Client: How does the starting design sit on its target, a YtkA-like domain-containing protein from Actinomycetes?
Target sequence: MPLVLSQQLAVAGDSSTTPLPPASTTTQVDGYILTLAGEVMAGAAHTLTVTVSKDGSPVTDLQPYLDTYAHLSAFHEGDLALAHLHPMGATSGAGGGPTLSFEAMLPKAGSWRLFVQFQTAGVLHTAAVTLPVS
Starting minibinder: GEKEFVDKVVDQAIDMLKQMGFSKKILKNVKKVLKKWAKKQYKKIMKLAKKYDPDAFYLLNTATQVLAQRSKDDPNTFTLGVVLIVKVTPVKNQ

Backbone model:
């Protein structure tokens, strides 16, 4: 089981505050489209699914990276509270996808920036999407 | 080793922050802070791993996720949220 380490670090910089992009149920990276399904409410465990497609076809050849088909972490807008979403189910030798399921336990309502990292053909991809949590 | 782990953490984080539109000057500051923190995490992980088997070598693989947001209290600083997912694998030296 991989370790999950987190920290908030203060960094010098003179940039202005930037809001997160609007909430969406889809995002894309490197030609892959990721579709999220499931409602997430604060303070309880919910299932969030991620479905991966490319060129209109489901992706079924996700490779494990660090013992899972995708790594999901979410940062709360404003205070950067962290939630790591745990995968549901084990990896297999047959490849992963197109739909991956995650347990989401997000402690606060509002907008969260969710990152989805997954590997295809030896290349790691990171997609980002804003998740609304009620 | 330590350098490889730290470089991977920093490279993954900087790549993400570039996509968010942060300036080169800001990214330089992130790199400095994150290098120091990543070195500290490597040393902590290796100290624990060596207690388990002091004669083993360990391979550390990581996935790094970051988000930066401005501090409301200080317009000249921002907060970097960092997540490291680290797999520690014992290996033999050849």
């Amino acid at each position: 089981m991989p370790l999950v380490l987190s920290q908030q670090l203060a960094v010098a910089g003179d940039s202005s505050t930037t809001p997160l992009p609007p909430a969406s149920t889809t995002t894309q990276v490197d030609g892959y489209i990721l579709t999220l399904a499931g409602e997430v409410m604060a303070g309880a465990a919910h299932t969030l699914t991620v479905t991966v497609s490319k060129d209109g076809s489901p992706v079924t050849d996700l490779q494990p990276y660090l013992d899972t088909y995708a790594h999901l972490s979410a940062f709360h807008e404003g205070d950067l509270a962290l939630a790591h979403l745990h995968p549901m189910g084990a990896t297999s030798g047959a490849g992963g996808g197109p739909t991956l399921s995650f347990e989401a336990m997000l402690p606060k309502a509002g907008s969260w920036r969710l990152f989805v990292q997954f590997q295809t053909a030896g290349v790691l991809h990171t997609a980002a999407v804003t998740l609304p949590v009620s | 080793g330590e350098k490889e782990f730290v470089d991977k953490v920093v490279d993954q984080a900087i790549d993400m922050l570039k996509q968010m539109g942060f300036s080169k000057k800001i990214l330089k500051n992130v790199k400095k802070v994150l290098k120091k923190w990543a070195k500290k995490q490597y040393k902590k992980i290796m100290k624990l791993a060596k207690k388990y088997d002091p004669d083993a070598f360990y391979l550390l693989n990581t996935a790094t996720q970051v988000l930066a947001q401005r501090s409301k209290d200080d317009p000249n600083t921002f907060t970097l949220g960092v997540v490291l997912i680290v797999k520690v694998t014992p290996v033999k030296n050849q």

Consultant: The binder's second strand pairs backbone to backbone with the target from Leu3 to Gly13. Its first strand crosses the target's sheet near Phe75, Phe115 and Gln117, and two helices add nonpolar contacts. All structures and binding effects here are calculated, and only experiments could confirm them.

Client: What does Val86→Ala do in the binder?

Consultant: Predicted binding is essentially unchanged. This second-strand position holds target Leu3 through a backbone hydrogen bond, which alanine also makes. Valine stays.

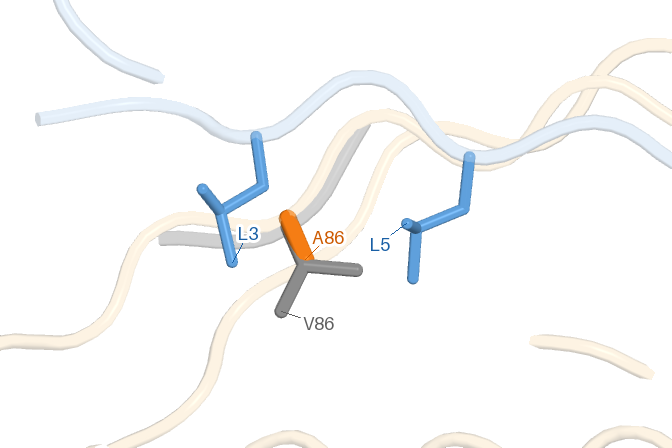
Val86→Ala beside target Leu3 and Leu5, with the old side chain gray, the new one orange and target residues blue. In every panel, a dashed line is a polar contact in that particular model; the discussion ignores those that don't recur across predictions.

Client: And Leu67→Val + Val82→Leu?

Consultant: That variant comes out behind in the prediction. On the first strand, Leu67 packs against target Phe75, Leu80, Arg113 and Phe115, while the shorter valine reaches only the phenylalanines. Position 82 keeps its backbone bond to target Gln7. Lost packing is a plausible cause, though the substitutions cannot be separated here.

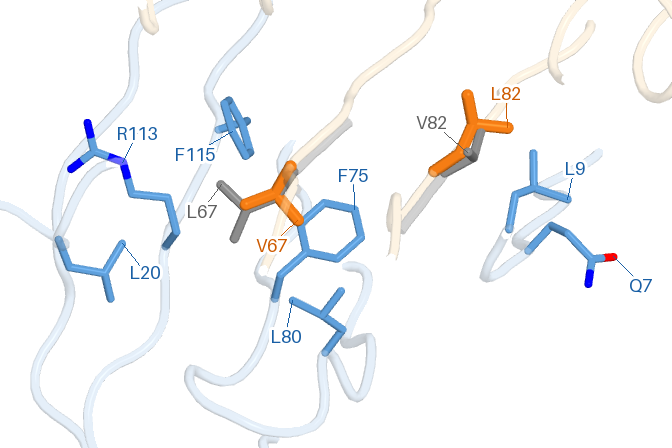
Leu67→Val + Val82→Leu, with target Gln7, Phe75, Leu80, Arg113 and Phe115.

Client: What about Thr89→Ser?

Consultant: Computed binding stays about level. Neither side chain, far along the second strand, makes lasting contact with the target.

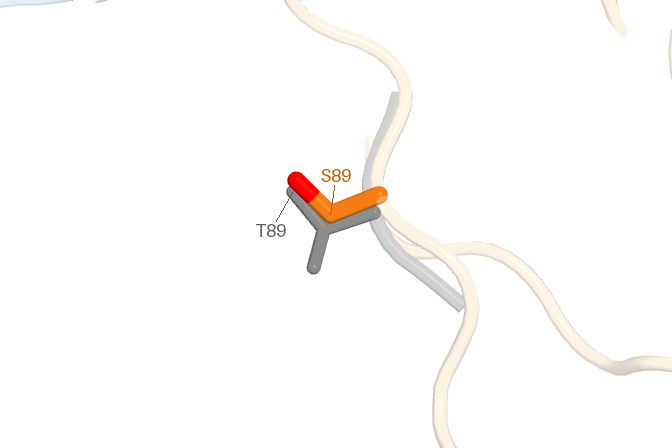
Thr89→Ser, with no target residue near enough to draw.

Client: How does Leu84→Tyr fare?

Consultant: Predicted binding hardly changes. Tyrosine keeps the backbone pairing with target Leu5 and adds packing against it, but that brings no clear benefit. The starting design remains the best so far.

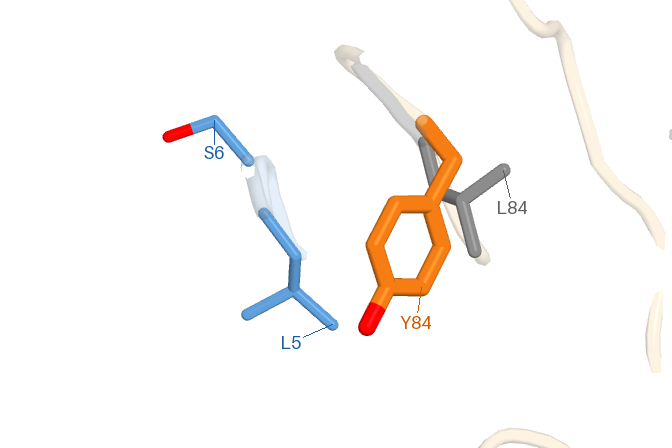
Leu84→Tyr next to target Leu5 and Ser6.

Client: And Val82→Ile?

Consultant: It scores about level with the start in the prediction. Isoleucine, branched like valine and well suited to a strand, preserves the backbone bond to target Gln7 and adds some packing there. It is not kept.

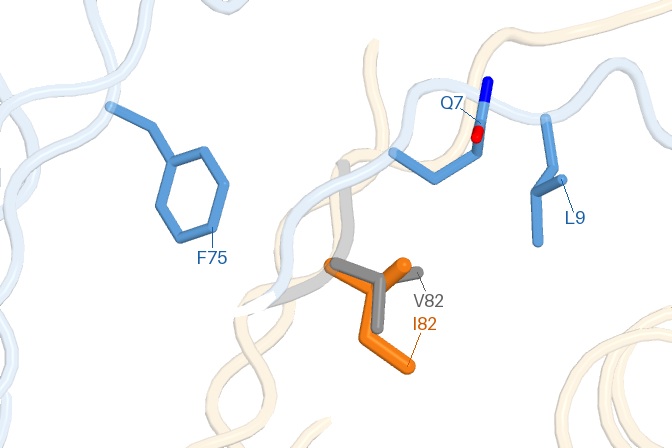
Val82→Ile with target Gln7, Leu9 and Phe75.

Client: What happens with Gly81→Gln?

Consultant: Predicted binding is stronger. Glycine, in the middle of the second strand, only grazes target Gln7, Phe75 and Leu80. Glutamine packs against target Gln8, Phe75 and Leu80 and hydrogen-bonds to that leucine's backbone. It probably fills space that glycine leaves empty while giving its amide a partner. This becomes the best design so far.

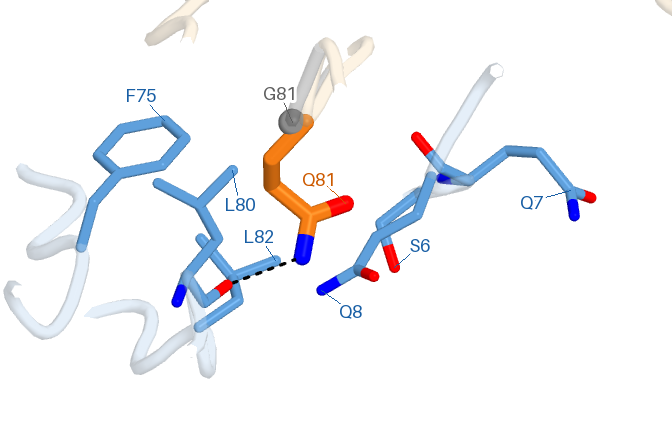
Gly81→Gln among target Gln7, Gln8, Phe75, Leu80 and Leu82.

Client: With that in place, what does Trp37→Asn do?

Consultant: Computed binding goes down. Trp37, on the second helix, lies against target Gln7 and Leu9. Asparagine still touches both and hydrogen-bonds to Gln7, but a small polar group probably cannot replace the ring's broad surface. Binder Gln81 also trades its bond to the target Leu80 backbone for one to Gln8.

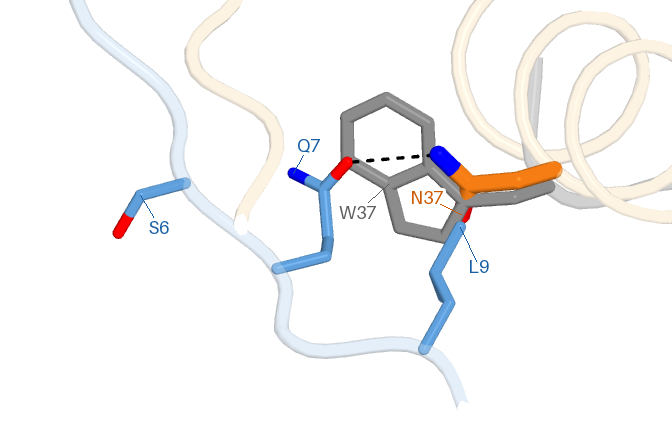
Trp37→Asn near target Ser6, Gln7 and Leu9.

Client: And Gln65→Phe?

Consultant: Predicted binding is reduced. On the first strand, Gln65 hydrogen-bonds to target Ser73, Gln117 and the His71 backbone, and packs against Phe75 and Phe115. Phenylalanine contacts the same residues but cannot make those bonds. Despite its aromatic neighbors, this site appears to need a polar tip.

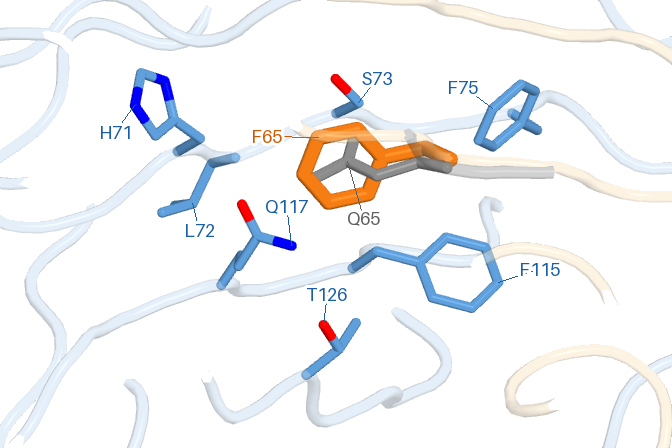
Gln65→Phe among target His71, Ser73, Phe75, Phe115 and Gln117.

Client: How about Val86→Leu?

Consultant: In the prediction, it scores below the best design so far. Leucine keeps the backbone bond to target Leu3 and adds packing on Leu3 and Leu5. However, binder Gln81 loses its bond to the target Leu80 backbone, and binder Ile85 loses contact with target Leu66. Since alanine is tolerated here, the extra bulk may be shifting the strand.

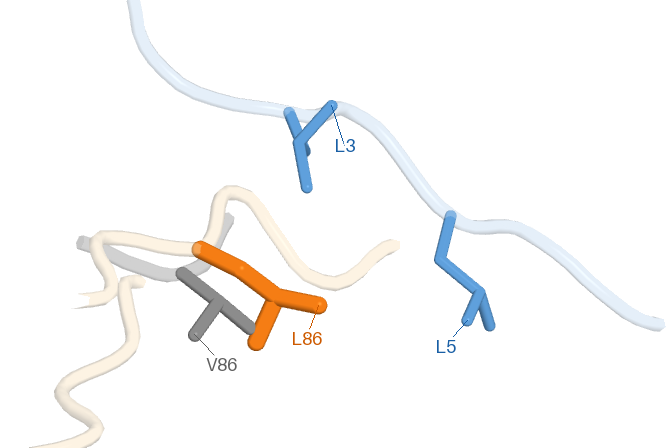
Val86→Leu beside target Leu3 and Leu5.

Client: What does Ala63→Glu do?

Consultant: Predicted binding is far weaker. Ala63, on the first strand, rests against target Tyr65. Glutamate instead packs on and hydrogen-bonds to target Gln117, while neighboring binder Thr64 loses its backbone bond to that residue. Binder contacts with target Leu66 and Thr126 also disappear. A long, charged side chain seems to disrupt a snug fit.

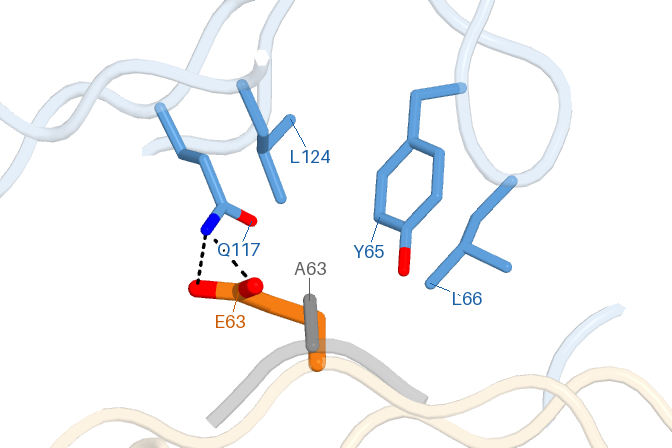
Ala63→Glu with target Tyr65, Leu66, Gln117 and Leu124.

Client: And Phe78→Ile?

Consultant: This variant comes out ahead in the prediction. Both residues pair with the backbone of target Val11 and pack on Gly13, but isoleucine also touches Ser15. Binder Thr77 gains contact with target Ala10, though some contacts with the nearby target loop are lost. A compact, branched side chain may suit this end of the second strand better. It joins Gln81 in the best design so far.

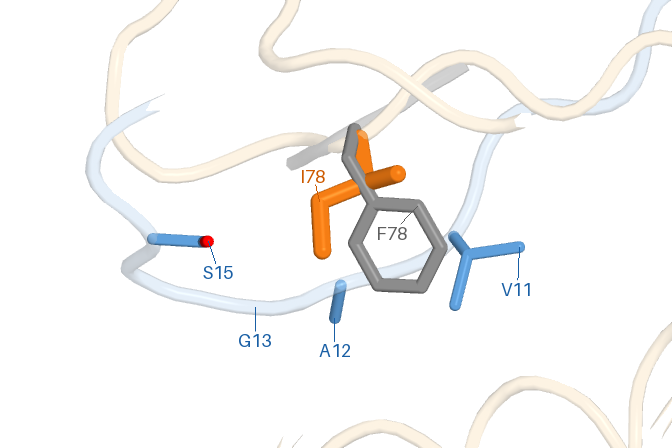
Phe78→Ile near target Val11, Ala12, Gly13 and Ser15.

Client: What about Asn61→Asp?

Consultant: Predicted binding is about the same. Either first-strand residue packs on target Leu66, and the added charge finds no new partner. Asparagine stays.

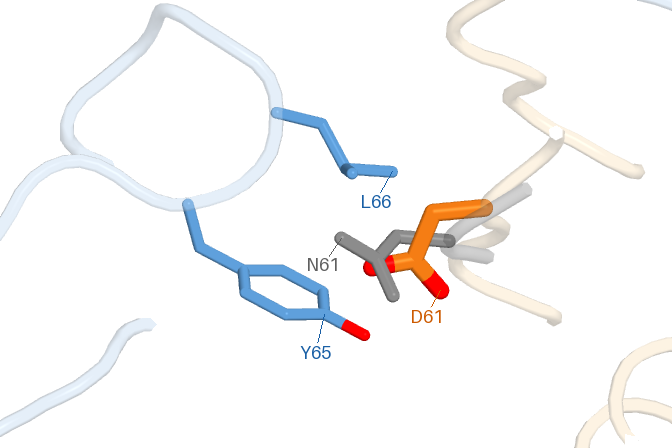
Asn61→Asp beside target Tyr65 and Leu66.

Client: How does Thr64→Val + Arg70→Gln fare?

Consultant: Computed binding goes up. Valine keeps position 64's backbone bond to target Gln117. Further along the first strand, Arg70 by now only brushes target Ser15 and Thr17, whereas glutamine packs along Ser15, Ser16 and Thr17, with a backbone hydrogen bond to Thr17. A shorter, neutral side chain may settle better against this polar loop, but neither substitution can be credited alone. Both carry forward into the best design so far.

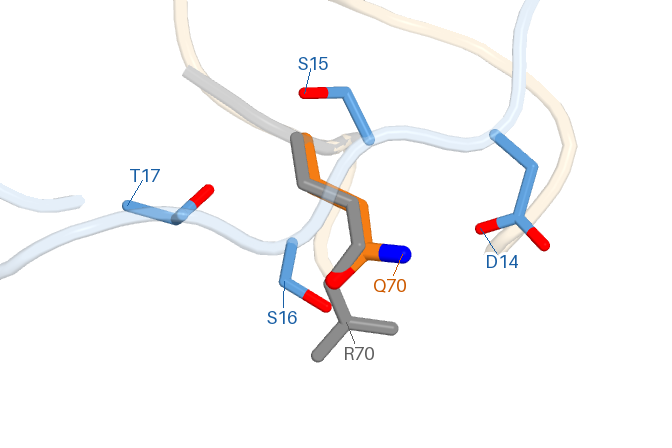
Arg70→Gln along target Asp14, Ser15, Ser16 and Thr17.

Client: And Gln69→Glu?

Consultant: Predicted binding is effectively unchanged. The similarly shaped glutamate keeps the packing on target Thr17 and Leu80 and the bond to the Gly78 backbone, adding only packing against that glycine. Glutamine is retained.

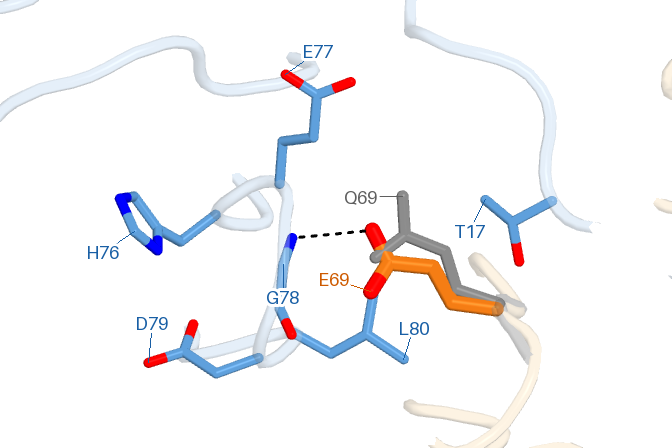
Gln69→Glu near target Thr17, Gly78 and Leu80.

Client: What does Phe22→Leu + Lys72→Ala do?

Consultant: Computed binding barely moves. In the binder's loops, Phe22 touches target Ser15 and Lys72 touches target Gly78. Neither replacement holds a lasting contact, which suggests these peripheral touches matter little. The pair is not kept.

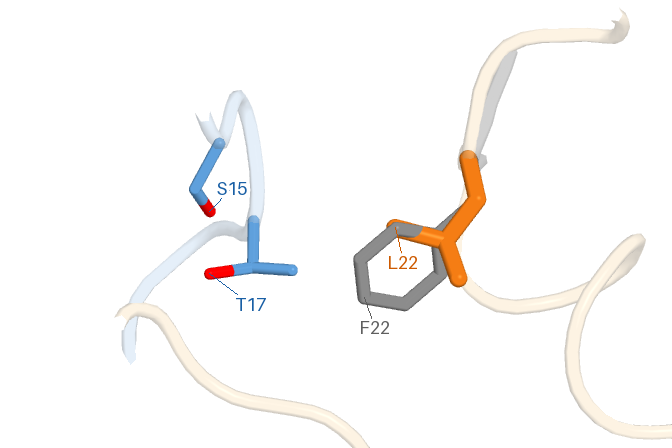
Phe22→Leu with target Ser15 and Thr17.

Client: And Asn76→Glu?

Consultant: It comes out about even in the prediction. This loop position keeps its backbone pairing with target Gly13. Glutamate brings a negative charge close to target Asp14, with no evident penalty or gain, so asparagine stays.

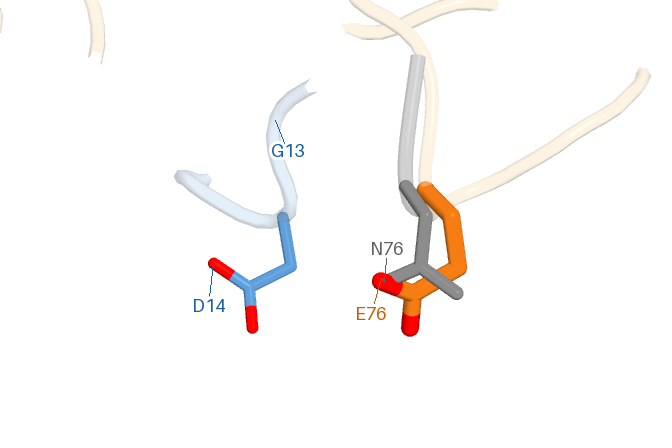
Asn76→Glu next to target Gly13 and Asp14.

Client: Which design is best overall?

Consultant: The one carrying Thr64→Val + Arg70→Gln + Phe78→Ile + Gly81→Gln. Its predicted binding is far stronger than the starting design's, and its interface is modelled with confidence.
Final sequence: GEKEFVDKVVDQAIDMLKQMGFSKKILKNVKKVLKKWAKKQYKKIMKLAKKYDPDAFYLLNTAVQVLAQQSKDDPNTITLQVVLIVKVTPVKNQ

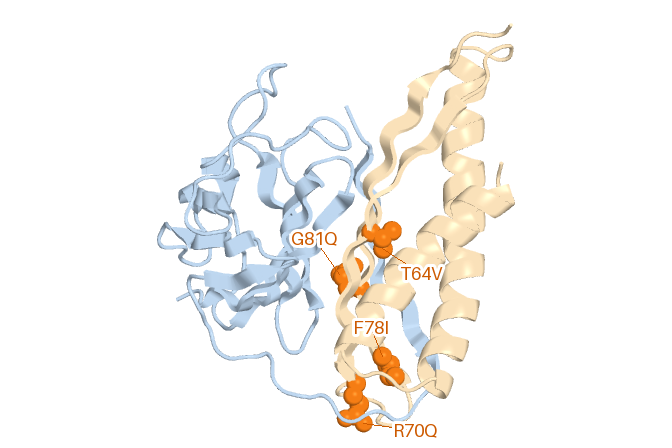
The whole final complex, with the target pale blue, the binder pale orange and side chains that differ from the start as orange spheres.

Client: So what does this target want from a binder?

Consultant: The predictions favor a strand paired along target Leu3 to Gly13, here through binder positions 76 to 86. On it, they favor a compact, branched residue at 78, a glutamine at 81 reaching the target's Phe75 and Leu80 backbone, and a small residue at 86. Extra side-chain packing at 82 or 84 adds little.

On the binder's first strand, they favor a small residue at 63, a hydrogen-bonding amide at 65 for target His71, Ser73 and Gln117, and probably leucine's nonpolar reach at 67. Valine at 64 and glutamine at 70 are favored as a pair. On the second helix, a broad ring at 37 suits target Gln7 and Leu9.

They argue against glutamate at binder position 63 above all, and also against phenylalanine at 65, a small polar residue at 37 and extra bulk at 86. A new contact is unlikely to help when it costs the hydrogen bonds or packing already holding the interface together.